Designing a minibinder against an HPt domain-containing protein

An exposed leucine on one of the target's helices marks this site, with a tiny glycine nearby and charged and aromatic side chains around it. The target is an HPt domain-containing protein from Sphingomonadaceae, possibly a single domain of it, and the binder has 94 residues.

Target sequence: MNDPTPPYIPPRPYIPASLSEIYDLLGSMVLDAPTFIDQSGSFPDRNVESRFHQLAGGFELVKAKLGETRYASLVELAAQAKALFADDLEDTNGKTDQGRALLFEIEDIIQATRAERTKERLPDEEGNVTGD

Starting binder sequence: SEEEDEALLERVADALVANKGKVVSLIEKLLRGEHAKRVKAAKTDKERGEVLSGLSDDIAWRVFVAAADNFGFILSYPTQRKEAKELFKRVFSQ

Predicted starting complex, target first:
Amino acid sequence: MNDPTPPYIPPRPYIPASLSEIYDLLGSMVLDAPTFIDQSGSFPDRNVESRFHQLAGGFELVKAKLGETRYASLVELAAQAKALFADDLEDTNGKTDQGRALLFEIEDIIQATRAERTKERLPDEEGNVTGD
Amino acid sequence: SEEEDEALLERVADALVANKGKVVSLIEKLLRGEHAKRVKAAKTDKERGEVLSGLSDDIAWRVFVAAADNFGFILSYPTQRKEAKELFKRVFSQ
Repeated sequence: MNDPTPPYIPPRPYIPASLSEIYDLLGSMVLDAPTFIDQSGSFPDRNVESRFHQLAGGFELVKAKLGETRYASLVELAAQAKALFADDLEDTNGKTDQGRALLFEIEDIIQATRAERTKERLPDEEGNVTGD
Repeated sequence: SEEEDEALLERVADALVANKGKVVSLIEKLLRGEHAKRVKAAKTDKERGEVLSGLSDDIAWRVFVAAADNFGFILSYPTQRKEAKELFKRVFSQ
């Protein structure tokens, strides 16, 4: 008998399943760029590939909330950011800063989507989606 | 459970208190606009605490989650988001 669900082994990797979880993930990614290597030792599987896999998975899970246009834009921005970080793993040539700027553009699209859904009174997220 | 969440938040707060210099650096990377300017200009823990106290709950929570993650803690959807601002106040009041 193959039971793929032993007690409480979380799925790998964690995939954000809401707009607010993606917003939180982007904050972590801003801090971990450009290598995405976890210095704490708690997340030994983190690297450029696994972090962008998490982000892309999140976009897919919330695609219905984003709509096709925003989804396509997010996929393209993520691909561009990933390439910039991969070309600057030592953070020496300015591409890491450019990549972070793209992560903030992604964040802006996520927050715009959250704000629109709040105006439409859709019960998606906790907390206020204000700039302050 | 609430007890497990509280214990985890305490462990996170302890890590942040022990590493204030790094926490300041993380906050500077995460905040944007006027908040970022104020944090970068701050010279004391009191000034930093004032900036953090002024954040919306959404922003304060995001910063707290990202900082916790940077120290190896996962915080997803705890029931007490407003406590993030109080925990940040504690970090910079010590």

All structures here, and all verdicts on whether a change helps, hurts or leaves binding alone, are computed rather than measured. Each candidate changes the binder in the best design so far, beginning with the starting sequence.

Problem: What does L26W/D69G do, in binder helices 2 and 5?

Solution: Predicted binding is far weaker. Trp26 rests on target Leu31, as Leu26 did. Gly69, however, gives up the aspartate's hydrogen bond to target Ser28 and salt bridge to Arg46, and only grazes Phe43. Binder Lys29 also loses target Leu31, and binder Arg81 loses target Glu126. The missing aspartate is a plausible cause, though the changes are not separated.

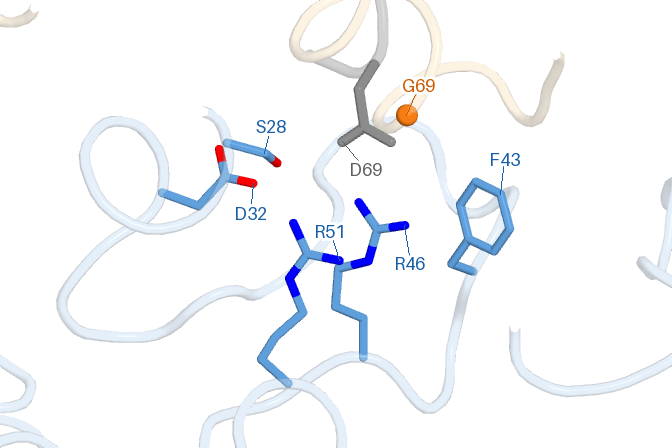
D69G near target Ser28, Phe43 and Arg46, with the old side chain in gray, the new in orange and target residues in blue. Each close-up shows one of several predicted models, with close polar atoms joined by dashes; only those that persist from model to model count as bonds in the text.

Problem: What happens when R32A trims a binder loop arginine?

Solution: The candidate ranks far lower. Arg32 lay against target Phe104 and formed salt bridges with Glu107 and Asp108. With alanine, the binder cannot be placed reliably, suggesting that this aromatic and acidic patch needs a long, positive side chain.

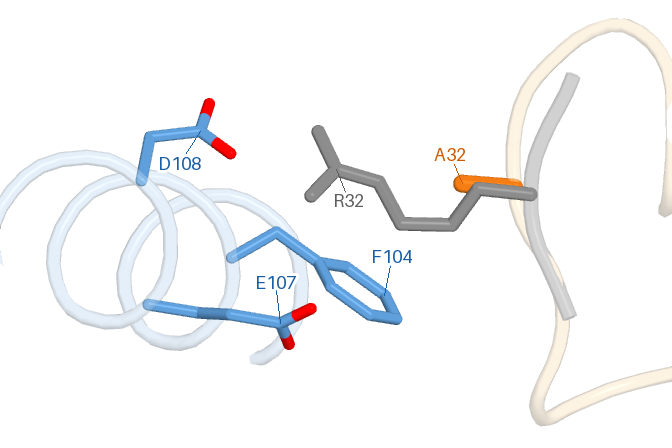
R32A laid onto the earlier pose, beside target Phe104, Glu107 and Asp108.

Problem: How does D58F/A66L fare in helix 5?

Solution: Predicted affinity decreases sharply. Binder Asp58 paired with target Arg114 and touched Asn128, while binder Ala66 sat against target Gly27. No dependable complex emerges. A glycine lets helices approach closely, so leucine may not fit there, but the phenylalanine could also be responsible.

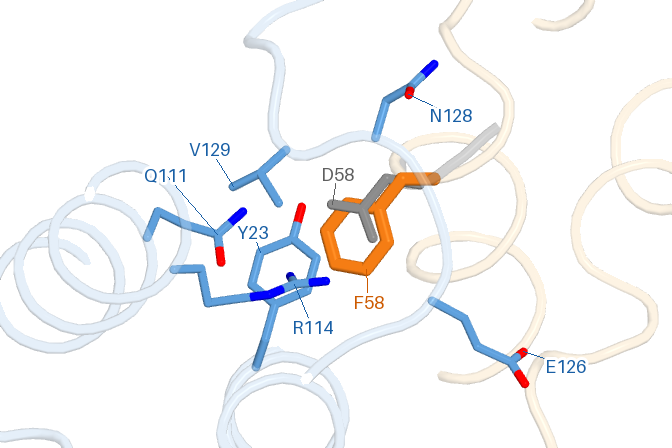
D58F superimposed on the earlier pose, near target Tyr23, Arg114 and Asn128.

Problem: What follows from P78I, in a binder loop?

Solution: It outperforms the start in silico and is carried forward. Pro78 only brushed target Glu126, and Ile78 has no lasting partner. Binder Arg81 even loses its salt bridge to that glutamate, so the contacts do not explain the gain.

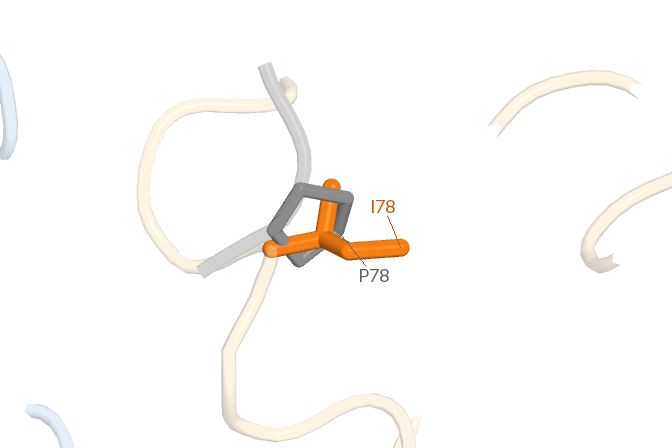
P78I, with no target residue close enough to be drawn.

Problem: What is the effect of D69L alone?

Solution: It is predicted to weaken binding greatly, and the binder's placement becomes uncertain. Leucine cannot reproduce the hydrogen bond to target Ser28 or the salt bridge to Arg46. These apparently matter more than relieving the aspartate's closeness to the like-charged target Asp32.

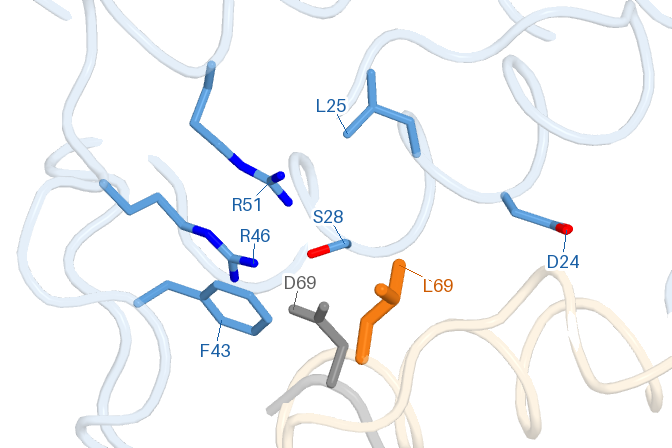
D69L near target Ser28, Arg46 and Arg51.

Problem: Where does D57F/T79P rank, with changes in helix 5 and a loop?

Solution: It ranks far below the best design so far, with no trustworthy bound arrangement. Neither original residue held a steady target contact, so lost contacts offer no explanation. Proline might distort the loop, or phenylalanine might disturb the fold.

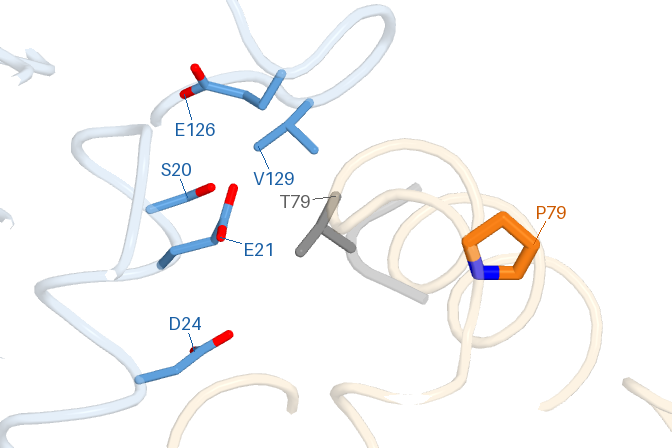
T79P laid onto the earlier pose, near target Asp24, Glu126 and Val129.

Problem: How does the binder respond to L30E/D57S?

Solution: It underperforms badly in silico and finds no convincing position on the target. Leu30, in binder helix 2, covered target Gly27 and Leu31, whereas binder Asp57 had no regular partner. Burying a charge on that nonpolar surface is probably costly, although Ser57 is not tested alone.

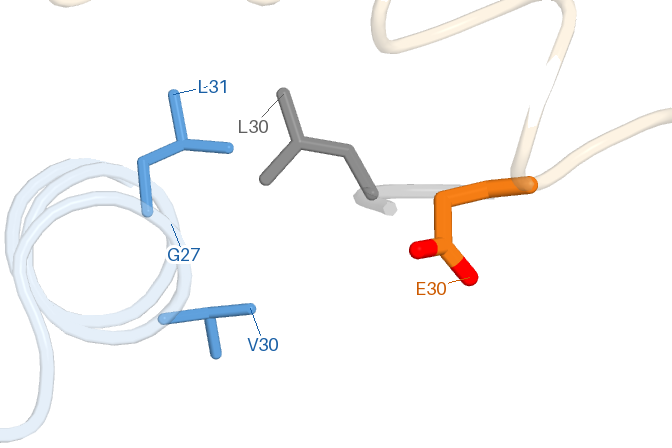
L30E overlaid on the earlier pose, with target Gly27, Val30 and Leu31.

Problem: What comes of D58Y/F71E, both in helix 5?

Solution: Predicted binding is much weaker, and the modelled complex is unreliable. Binder Asp58 had a hydrogen bond to target Gln111 and a salt bridge to Arg114, while binder Phe71 hardly reached target Ser40. An aromatic ring may be too bulky at 58, but again it arrives with a second change.

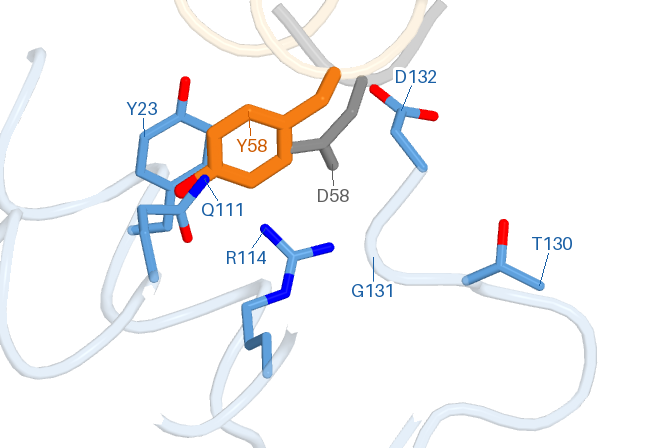
D58Y laid onto the earlier pose, near target Tyr23, Gln111 and Arg114.

Problem: What if F71N/Y77Q exchanges aromatic rings for amides?

Solution: Predicted affinity decreases steeply. Asn71 skims target Ser40 just as Phe71 did. In the binder loop, Tyr77 leaned on target Tyr14, and Gln77 makes no steady contact. Losing that aromatic packing is the likelier, though unproven, explanation.

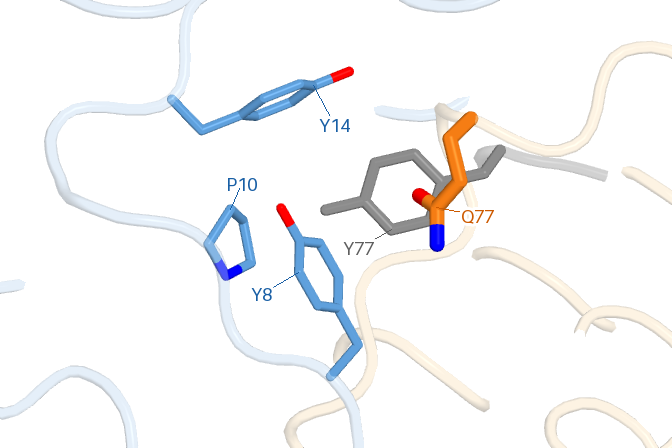
Y77Q beside target Tyr8, Pro10 and Tyr14.

Problem: What does R62Y/D69P do to the binding face of helix 5?

Solution: The candidate ranks far lower and has no well-defined docking position. Binder Arg62 stretched across target Tyr23, Asp24 and Gly27, hydrogen bonding to the Tyr23 backbone and pairing with Glu107. Tyrosine lacks that charge. Proline removes binder Asp69's links to target Ser28 and Arg46 and may bend the helix, so either change could be harmful.

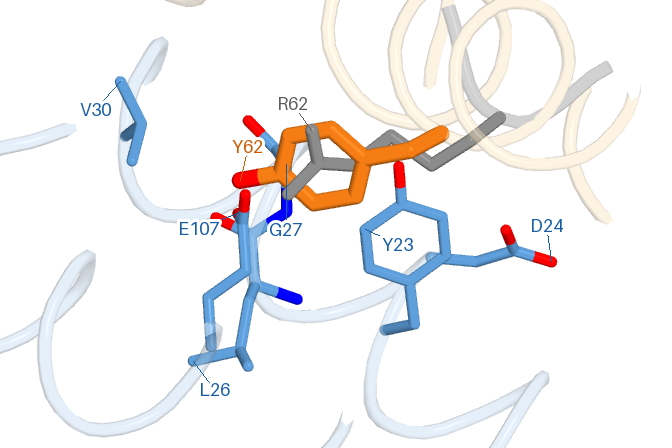
R62Y superimposed on the earlier pose, with target Tyr23, Asp24, Gly27 and Glu107.

Problem: How does I59D/I74D fare, putting aspartates in helix 5 and a loop?

Solution: Predicted affinity increases, and both changes join P78I. Ile59 scarcely met target Tyr23, but Asp59 hydrogen bonds to it. Asp74 lies against target Phe43, as Ile74 did. The backbone of binder Gly72 gains a hydrogen bond to target Ser42, and binder Asp58 and Arg62 gain packing against target Tyr23 and Glu107, respectively.

In exchange, binder Arg32 loses its salt bridge to target Glu107, and binder Arg62 and Asp69 lose their hydrogen bonds. The new contacts seem to outweigh these losses, but neither aspartate can take sole credit.

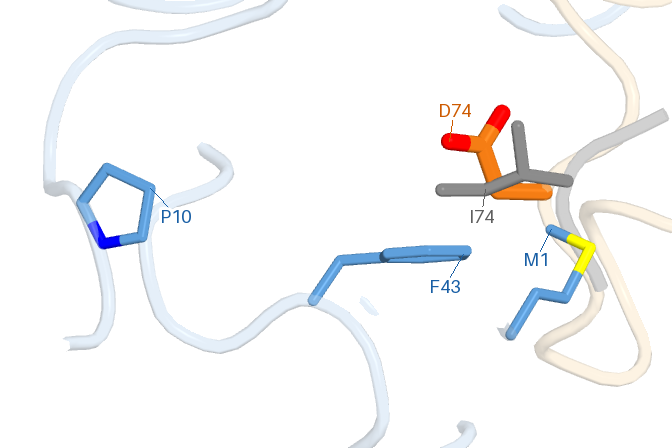
I74D near target Met1, Pro10 and Phe43.

Problem: What is the result of A67L/T79R?

Solution: Predicted binding is stronger, making this the best design so far. Leu67 in helix 5 only grazes target Leu31, like the alanine before it. Arg79 reaches from its loop to target Val129, where threonine had no steady contact. Binder Arg81 loses both a salt bridge with target Asp24 and a like-charge approach to Arg114, while binder Lys29 nears the like-charged target Arg100. This pair alone cannot show which change helps.

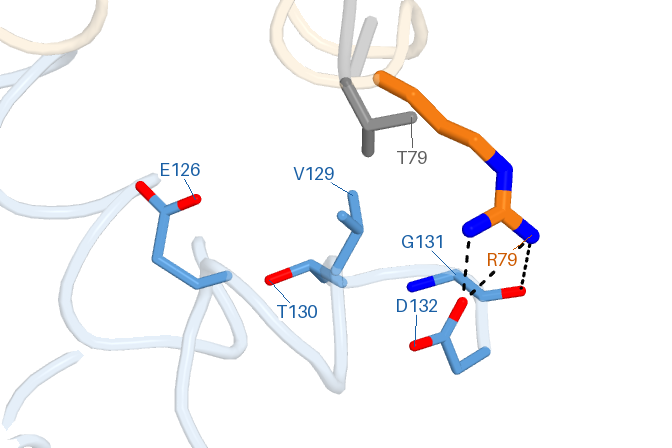
T79R beside target Glu126, Val129 and Asp132.

Problem: What happens when R79I changes that loop position again?

Solution: Predicted affinity is about the same, and Arg79 stays. Isoleucine loses the contact with target Val129 at no evident cost, so that contact probably does not explain the previous gain.

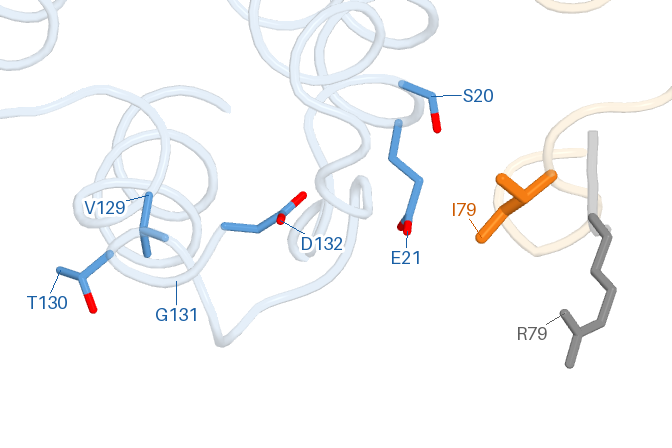
R79I near target Ser20, Glu21 and Val129.

Problem: Where does L30F/L67E rank, with changes in helices 2 and 5?

Solution: It ranks far lower. Phe30 keeps target Gly27 and Leu31 but loses Val30, and Glu67 gives up a light touch on target Leu31. Binder Gly72 loses its bond to target Ser42, although binder Leu8 gains target Tyr8 and binder Arg32 regains target Glu107. An ill-fitting ring or a charge beside the nonpolar patch could account for the drop.

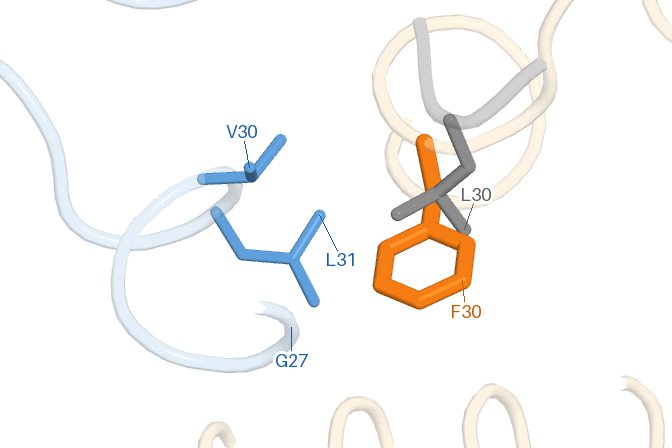
L30F against target Gly27, Val30 and Leu31.

Problem: What does D58S do on its own?

Solution: Predicted binding is essentially unchanged, and Asp58 is kept. The aspartate touched target Tyr23, hydrogen bonded to Gln111 and formed a salt bridge with Arg114. Serine just hydrogen bonds to that arginine, and binder Arg79 slips off target Val129. A negative charge at 58 therefore appears dispensable.

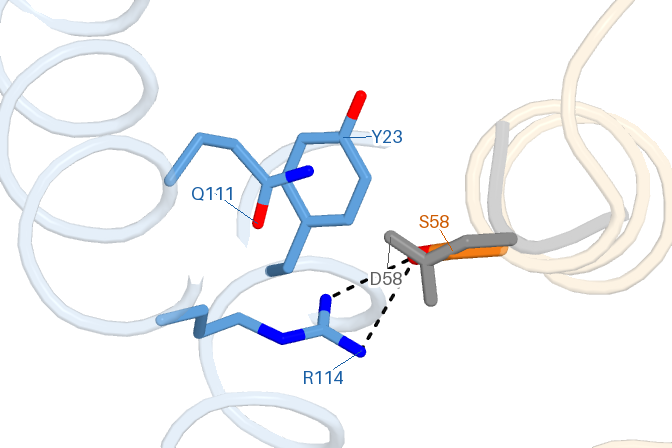
D58S with target Tyr23, Gln111 and Arg114.

Problem: How do the loop leucines of D74L/Y77L perform?

Solution: The candidate underperforms in silico. Leu74 still rests on target Phe43, but Leu77 leaves target Tyr14 and only brushes Val129. Binder Arg81 recovers its salt bridge to target Asp24. The result again suggests that binder Tyr77 is useful, although losing Asp74 may contribute.

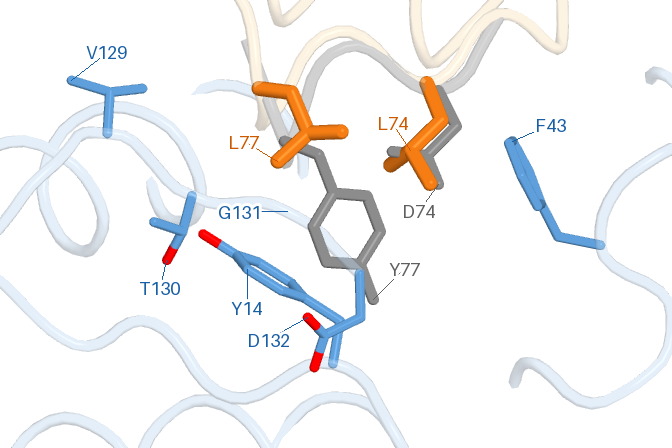
Y77L and D74L near target Tyr14, Phe43 and Val129.

Problem: What if R32F/R62I makes a loop arginine and a helix arginine hydrophobic?

Solution: The pair is predicted to weaken binding severely, leaving no credible placement. Binder Arg32 engaged target Phe104 and Asp108, and binder Arg62 engaged target Tyr23, Gly27 and Glu107. The replacements offer nonpolar surface but cannot pair with the acids, which probably explains the loss.

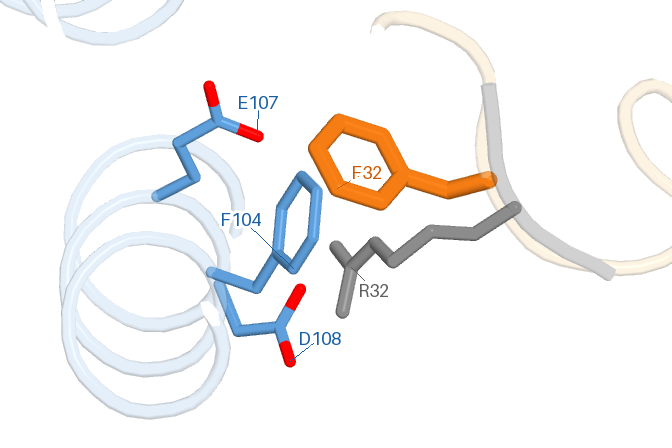
R32F laid onto the earlier pose, with target Phe104, Glu107 and Asp108.

Problem: What follows when R79K/Q80R adds positive charge to the loop?

Solution: The ranking holds about level, and neither change is kept. Lys79 has a fainter contact with target Val129 than arginine had. Gln80 skimmed target Arg114 and Val129, whereas Arg80 meets target Ser20 and Gly127 and forms a salt bridge with Asp24. It also sits near the positive target Arg114, which may offset those gains.

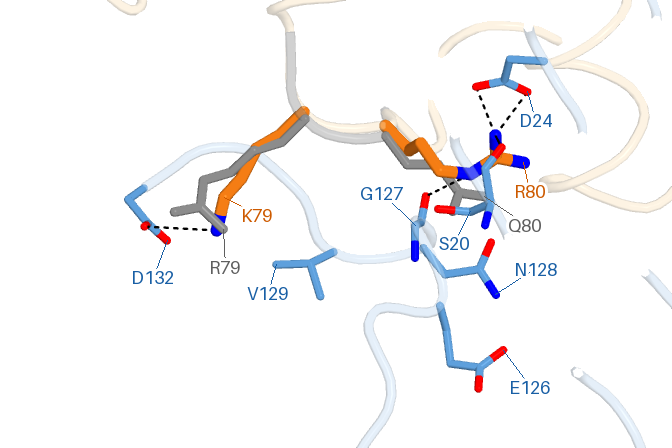
Q80R and R79K near target Ser20, Asp24, Gly127 and Val129.

Problem: How does D58I/F71D fare in helix 5?

Solution: Predicted affinity is little changed, so the best design so far stands. Ile58 trades the aspartate's polar bonds for packing against target Tyr23 and Arg114. Asp71, like Phe71, hardly reaches target Ser40. Neither the acid at 58 nor the ring at 71 seems essential.

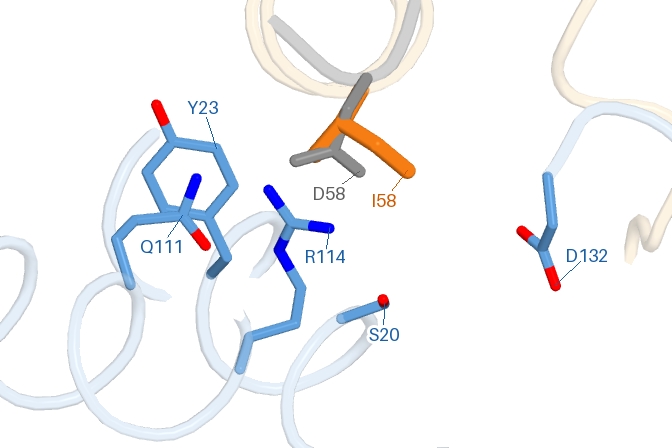
D58I beside target Tyr23, Gln111 and Arg114.

The best design overall carries I59D/A67L/I74D/P78I/T79R and ranks far higher than the start, with a confidently predicted interface.

Final binder sequence: SEEEDEALLERVADALVANKGKVVSLIEKLLRGEHAKRVKAAKTDKERGEVLSGLSDDDAWRVFVALADNFGFDLSYIRQRKEAKELFKRVFSQ

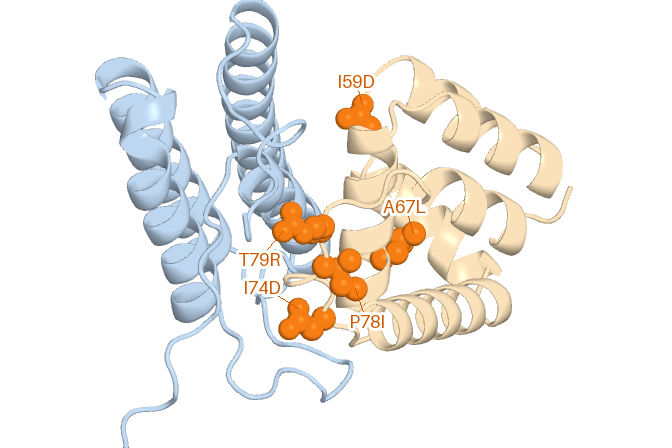
The final complex, with the target in pale blue, the binder in pale orange and side chains that differ from the start as orange spheres.

The predictions favor a binder with a snug nonpolar center flanked by complementary charges. Single changes give the clearest support for a long, positive Arg32 at target Phe104 and Asp108, and for an acidic Asp69, which finally pairs with target Arg46 and Arg51. Paired changes suggest keeping Leu30 and a small Ala66 over the target's Gly27 and Leu31 patch, Arg62 toward target Glu107, and an aromatic Tyr77 against target Tyr14. Asp59, by target Tyr23, and Asp74, by target Phe43, are favored together. So are Leu67 and Arg79, while Ile78 helps for reasons the contacts do not reveal.

Binder position 58 accepts serine or isoleucine, 71 accepts aspartate, and 79 accepts isoleucine or lysine, at least in the combinations tried. The predictions disfavor removing the charges at 32 and 69. With less certainty about the individual cause, they also disfavor losing Arg62 or Tyr77, acids at 30 or 67, extra bulk at 30 or 66, aromatic rings at 58, replacing Asp57, and proline at 79.